# Side-chain swaps in a minibinder against a DUF7007 protein

The starting design is a 68-residue minibinder with three helices. Its second helix lies against a helix of the target, a DUF7007 domain-containing protein from Alphaproteobacteria, while the following loop and third helix meet the target's strands and loops.

Target sequence: MLCPFPPTVGSSSPWGPIQHLTPLGPDAVAVSTASHGGIRVSLTALARIPEPLHATAYSGAGWFEEDCDWAIPYLALGLDAFEPDAARAAEVWAAAVHTVRRYHPQHAAALGADGDAEGRPHG

Starting binder: GVEEAFALVRRVLARPGLSDETRNELRELKSRLLGYRALGSNTPRRKAKIRATEREIRAVEREVDRAQ

Predicted complex (target, then binder):
């Protein structure tokens, strides 16, 4: 871990100093910088993500890049559970499934994205 | 903003007679918008990406109009 969780505005990230934070749950926060952004997860939550997905060309050390890799922690940590609007959560879940299939097809089964585009049953 | 972009992509997706390729392209664009909104759409970086995505959706809409 390069810094405490959760990070704060001004903390370092792989994309520069953090300018804005959006909580996604108790173990995940979306961050943005001047040039890019992503999701930072806690060390405890990182252990719940399949190890082959901890590092990509754009992501590592608990930081997941916003265009290609955001879906990894979203699916693996069930972040839809922390969105109070169930219809919105279901749409984002489906988008995360689509993203994993496009950019991480070899890991789709491990993330529950391999056989059904509908994703999670509605709770 | 992001809600205007969602209204647009939903409207274009509702058009009859879309090819499978066009439908998949719009689904991709909608998925980008959903990701940006989930991570926070109020930052300047994500607002710019949303505007670019909206421009892509309008380009698809023009192609659909031309084909019909």
């Amino acid at each position: 871990m390069l810094c405490p969780f959760p990070p704060t505005v001004g903390s370092s990230s792989p994309w520069g100093p953090i300018q804005h934070l959006t909580p996604l749950g108790p173990d995940a926060v979306a961050v943005s910088t001047a040039s890019h952004g992503g999701i930072r997860v806690s060390l405890t939550a990182l252990a719940r993500i399949p190890e082959p997905l901890h590092a990509t060309a754009y992501s590592g050390a608990g930081w997941f890049e916003e265009d290609c890799d955001w879906a990894i922690p979203y699916l693996a940590l069930g972040l839809d559970a922390f969105e109070p609007d169930a219809a919105r959560a279901a749409e984002v879940w489906a988008a995360a499934v689509h993203t994993v299939r496009r950019y991480h097809p070899q890991h789709a089964a491990a993330l529950g994205a391999d056989g059904d585009a509908e994703g999670r049953p509605h709770g | 903003g992001v809600e205007e972009a969602f209204a647009l992509v939903r409207r274009v997706l509702a058009r009859p007679g879309l090819s499978d390729e066009t439908r998949n392209e719009l689904r991709e664009l909608k998925s980008r918008l959903l990701g940006y909104r989930a991570l926070g759409s109020n930052t300047p970086r994500r607002k710019a990406k949303i505007r670019a995505t909206e421009r892509e959706i309008r380009a698809v809409e023009r192609e659909v109009d031309r084909a019909q």

All structures and effects on binding described here are computed, not measured. Each mutant is compared with the parent, the best design so far. Residues belong to the binder unless marked as the target's.

## L34->K/R37->E/R46->Q

L34 rests on target E91 and A95, and R37 pairs with target E91 beside target R88. R46 makes a salt bridge to target E66 and a hydrogen bond to the backbone of target V31. What happens when all three change?

Prediction: The mutant is predicted to be harmful, and the parent stays. With no reliable pose, the cause is uncertain, though the swaps add charge at a packing position and remove two salt-bridging arginines.

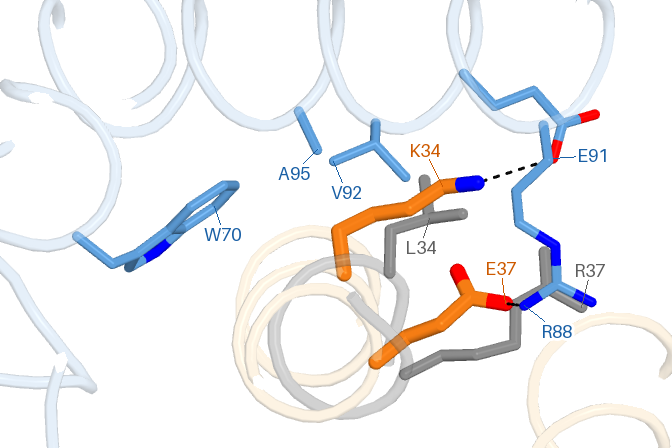
L34->K/R37->E near target R88, E91 and A95, with old side chains gray, new ones orange and target residues blue. The close-ups each come from a single predicted structure, whose polar contacts are dashed; the text goes by what most predictions agree on, which may be fewer bonds.

## L34->Y/L39->I/R46->T

L39 nestles among target A30, I39, E66 and W70, its backbone bonding to target T22. Can isoleucine stand in, alongside a larger residue for L34 on the target helix and a shorter one for R46 at target E66?

Prediction: This combination is expected to be harmful. The binder cannot be placed with confidence, so no single swap can be blamed.

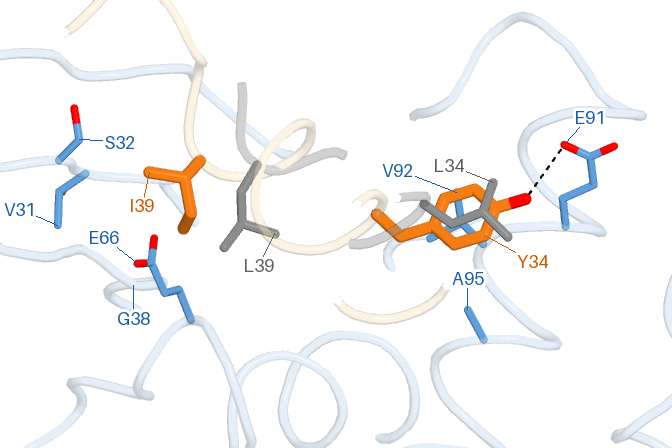
L39->I/L34->Y with target V31, E66, E91 and A95.

## R27->V

R27, in the second helix, has no lasting contact with the target. Does valine make a difference?

Prediction: The swap is predicted to be helpful and is carried forward. V27 packs against target H98, probably offering the ring a compact nonpolar surface. In the loop, T43 gains a hydrogen bond to target S32, and P44 meets target H20.

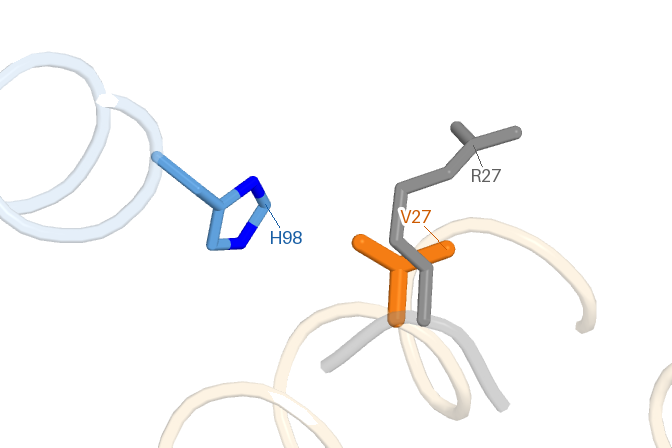
R27->V beside target H98.

## R46->I

From the third helix, R46 holds both target E66 and the backbone of target V31. What does isoleucine do here?

Prediction: It is modelled as harmful. I46 only grazes target E66, and its side chain can make neither polar bond. L39 also loses target T22 and W70, suggesting that the arginine helps seat the neighboring patch.

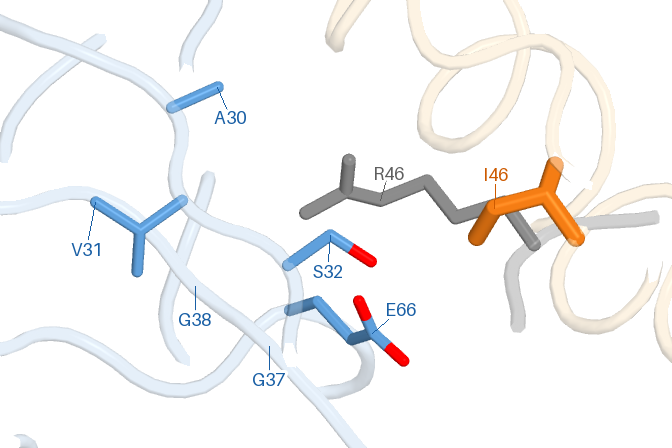
R46->I with target V31, S32 and E66.

## V27->I/R45->K

V27 leans on target H98, while R45 lies along target S35 and H36, bonding to the former's backbone. How do two conservative swaps fare?

Prediction: Together they are predicted to be harmful. I27 still meets target H98, but K45 scarcely reaches its loop, and the bonds from R37 to target E91 and L39 to target T22 disappear. Lysine may cover the loop less well, although neither swap is tested alone.

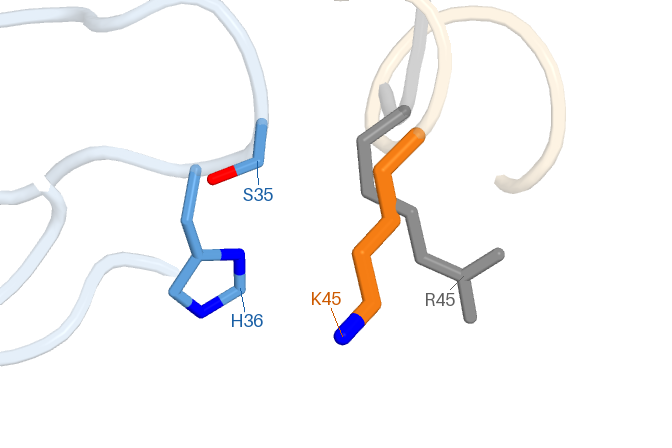
R45->K at target S35 and H36, with the old binder laid onto the new pose.

## R10->L/V27->L/S31->R

R10 reaches from the first helix to pair with target E91, V27 touches target H98, and S31 sits against target A95 and H98. What follows from replacing them?

Prediction: The computed effect is very harmful, with no dependable pose. Arginine may be too large for the serine's space, and leucine cannot keep the salt bridge, but these effects are not separated.

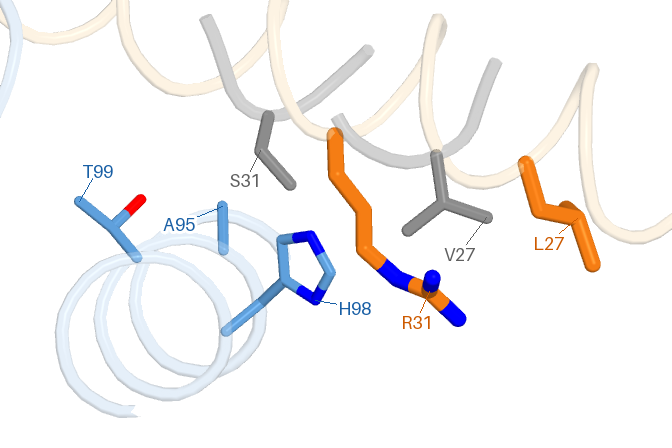
S31->R/V27->L with target A95, H98 and T99.

## L39->Y

L39 occupies the largely nonpolar patch around target A30, I39 and W70. How does an aromatic ring compare?

Prediction: Tyrosine alone is predicted to be very harmful. No convincing pose emerges, plausibly because its rigid ring and hydroxyl do not fit where leucine does.

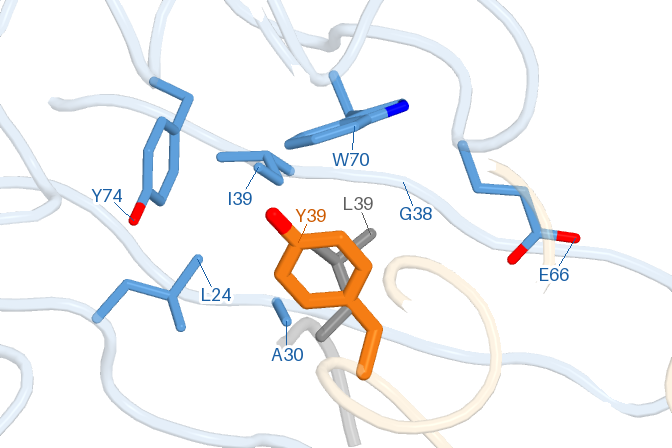
L39->Y among target L24, A30, I39 and W70.

## R45->E/R46->M

R45 contacts target S35 and H36, and R46 bonds to target V31 and E66. What if they become glutamate and methionine?

Prediction: The pair is expected to be very harmful, leaving the binder's placement unresolved. Trading two positive charges for one negative charge near acidic target E66 is a likely reason.

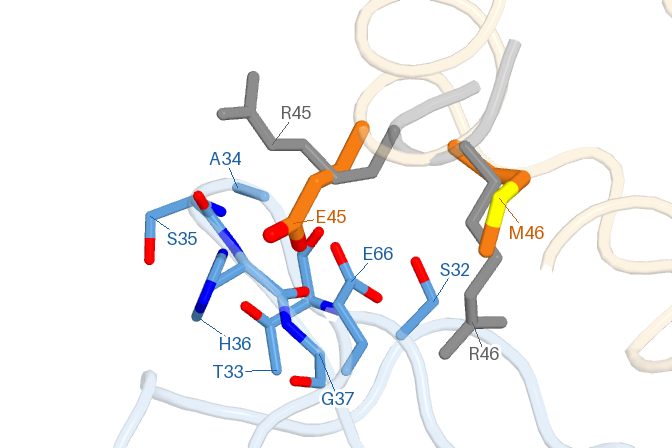
R45->E/R46->M near target S35, H36 and E66, with the mutant laid onto the earlier design's pose.

## E28->T/G35->L/R45->M

E28 hydrogen-bonds to target H98 and Y103, G35 just brushes target W70, and R45 lies on target S35 and H36. What comes of swapping these three?

Prediction: The set is predicted to be helpful, and this mutant becomes the parent. T28 bonds to target H98 through both backbone and side chain, and touches target R102. L35 meets target E66 and W70, while L39 exchanges target W70 for target L24. M45 spreads over target S32, A34, S35 and H36, suggesting that a flexible, uncharged chain suits this loop. The credit cannot be divided among the swaps.

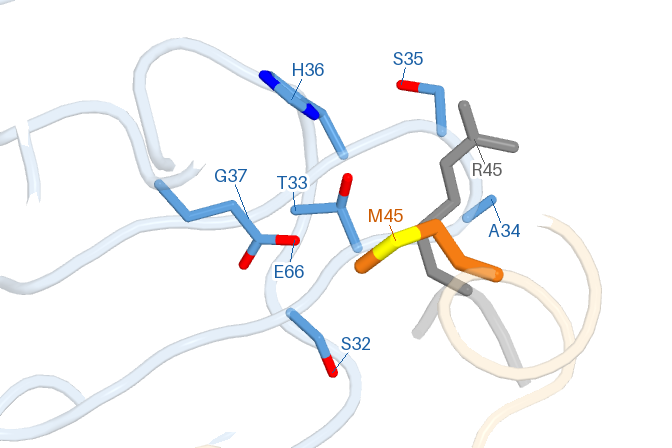
R45->M along target S32, A34, S35 and H36.

## Y36->E/R46->W

In the second helix, Y36 hydrogen-bonds to target D67, while R46 still holds target V31 and E66. How do glutamate and tryptophan fare?

Prediction: They are modelled as very harmful, and no trustworthy pose results. The acidic target loop may repel glutamate, and tryptophan cannot reproduce arginine's salt bridge.

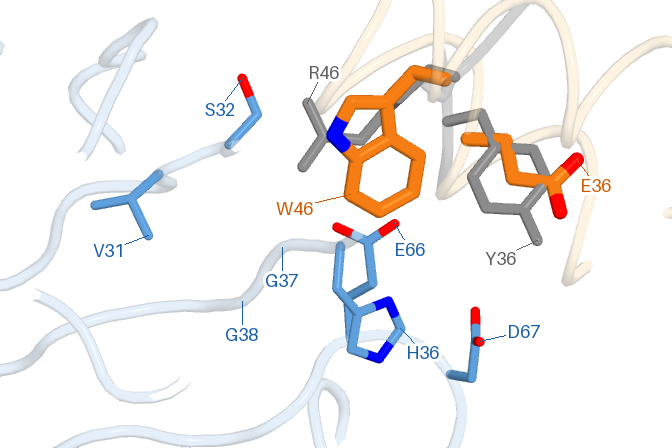
R46->W/Y36->E near target V31, E66 and D67, with the mutant laid onto the earlier design's pose.

## Y36->R/R37->E

Y36 bonds to target D67, and R37 pairs with target E91 while lying close to the like-charged target R88. What does rearranging the charges do?

Prediction: The change is predicted to be harmful, even though R36 forms salt bridges with target E66 and D67, and E37 with target R88. Position 37 gives up target E91, K49 loses its bridge to target E66, and T28 and L39 lose some packing. The new pairs may simply displace existing ones.

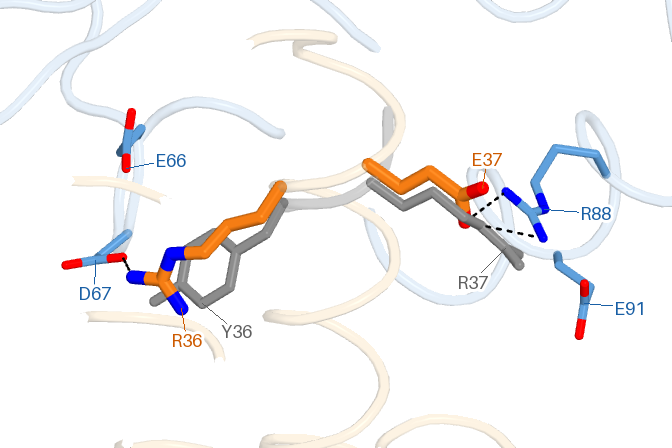
R37->E/Y36->R with target E66, D67, R88 and E91.

## R46->F

Can phenylalanine take the place of R46, which links the backbone of target V31 with target E66?

Prediction: This single swap is expected to be very harmful. F46 rests on target S32 but makes neither bond, and K49 loses a hydrogen bond to target H36. Packing apparently cannot replace arginine's charge and hydrogen bonding.

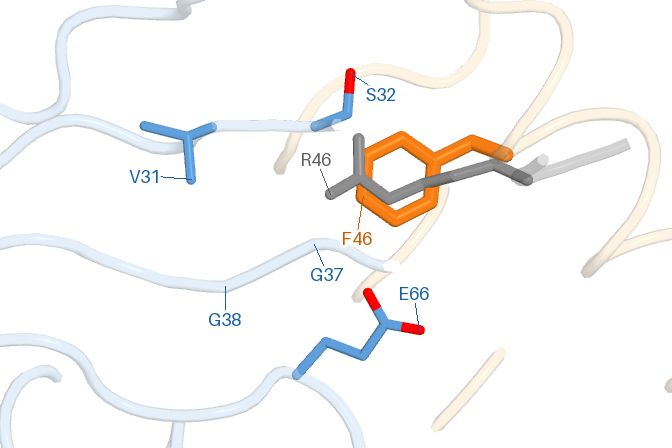
R46->F beside target V31, S32 and E66.

## R32->K/L35->G

R32 only skims target Y103, whereas L35 presses on target E66 and W70. What happens with lysine at the first and glycine restored at the second?

Prediction: The pair is predicted to be very helpful, and both swaps are kept. K32 hardly reaches target D67, and G35 only brushes target W70. However, L39 regains target W70 in place of target L24, T43 returns to target S32, and M45 meets target E66. Removing the leucine may let these residues settle, though lysine could also contribute.

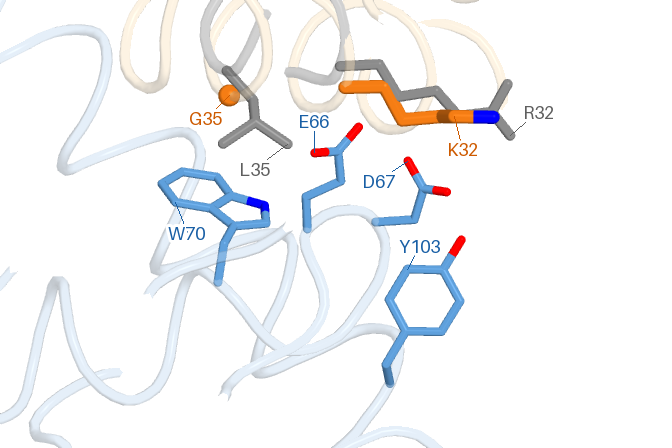
L35->G/R32->K with target E66, D67, W70 and Y103.

## K30->R

K30, in the second helix, now makes only glancing contact with target E91. Does arginine change anything?

Prediction: It is predicted to be harmless, ranking about level with the parent, which stays. R30 finds no steady partner, so this position probably contributes little.

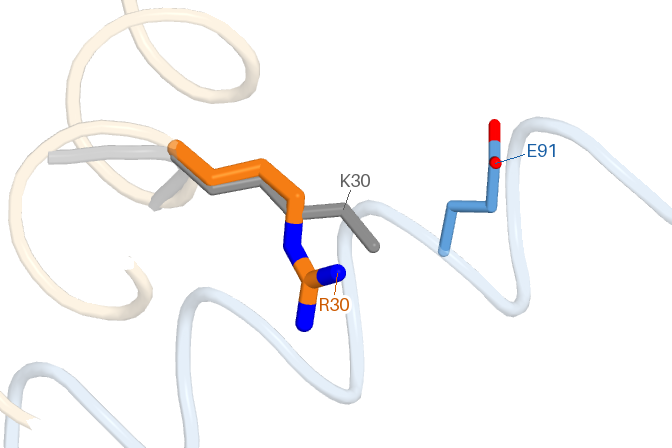
K30->R near target E91.

## V27->N/Y36->H

V27 sits against target H98, and Y36 lies on target E66 while bonding to target D67. How do asparagine and histidine compare?

Prediction: The modelled result is harmful. Both new residues keep only faint contact with those partners, and L39 loses its bond to target T22. Gains elsewhere, including a bond from R46 to target S32, seem not to compensate.

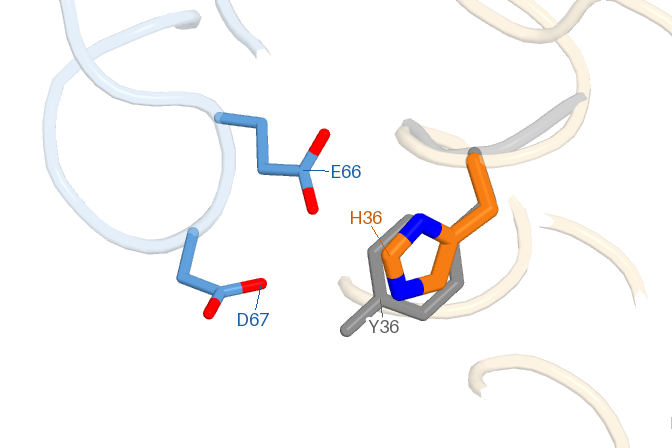
Y36->H beside target E66 and D67.

## L39->R/K49->Q

L39 sits among target A30, I39, E66 and W70. K49, in the third helix, pairs with target E66 and D67 and bonds to target H36. What if both are replaced?

Prediction: These swaps are predicted to be very harmful, with no settled pose. Burying a charge at position 39, removing one at position 49, or both could explain it.

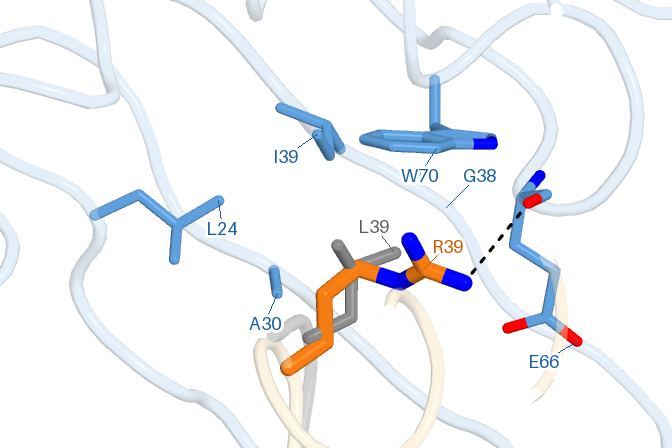
L39->R among target A30, I39, E66 and W70.

## E3->D/Y36->L

E3, in the first helix, is barely within reach of target R88, while Y36 engages target E66 and D67. What do two smaller side chains do?

Prediction: They are expected to be harmless, and the parent is retained. D3 has no stable contact and L36 merely grazes target E66, so the tyrosine's hydrogen bond appears dispensable.

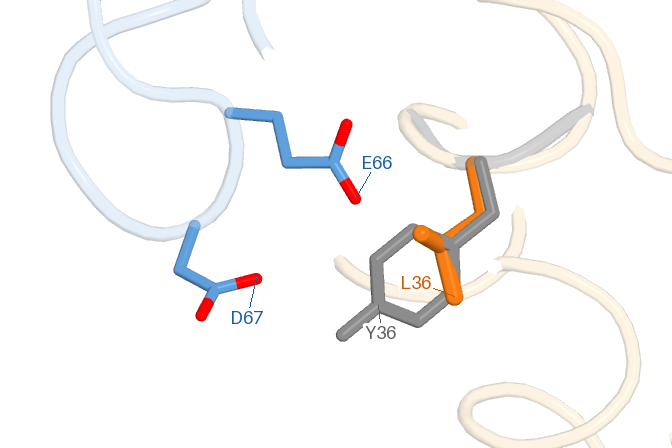
Y36->L beside target E66 and D67.

## R27->V/E28->T/R32->K/R45->M

The best design differs from the start by these four swaps. It is predicted to bind far better, with a confidently modelled interface.

Final binder: GVEEAFALVRRVLARPGLSDETRNELVTLKSKLLGYRALGSNTPMRKAKIRATEREIRAVEREVDRAQ

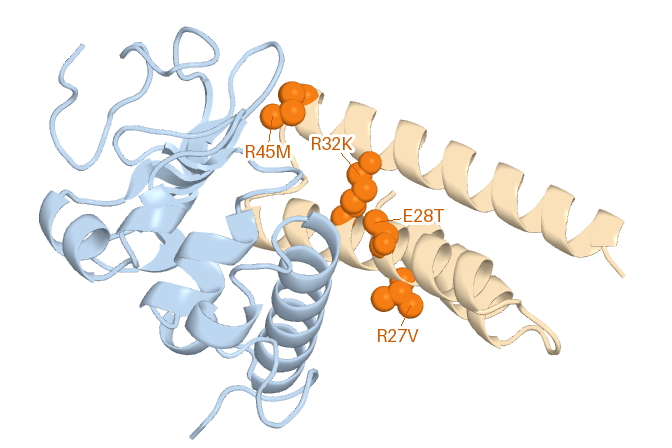
The final complex, with the target pale blue, the binder pale orange and side chains that differ from the start as orange spheres.

What does this target want from a binder? The predictions most clearly favor arginine at position 46, linking target E66 and the backbone of target V31, and leucine at 39, against target A30, I39 and W70. Every mutant that replaces either ranks lower.

Along the target helix, they favor valine at 27 against target H98. The small S31, nonpolar L34 and A38, and salt bridges from R10 and R37 to target E91 fill out that face, while K49 complements target E66 and D67, though none of these is tested alone. T28, K32, G35 and M45 are favored as parts of combinations. Position 30 tolerates arginine, and position 36 appears to accept leucine.

The predictions argue against nonpolar or aromatic residues at 46 and tyrosine at 39. Less directly, they disfavor charge at 39, bulk at 31 or 35, and acidic side chains facing target E66 and D67.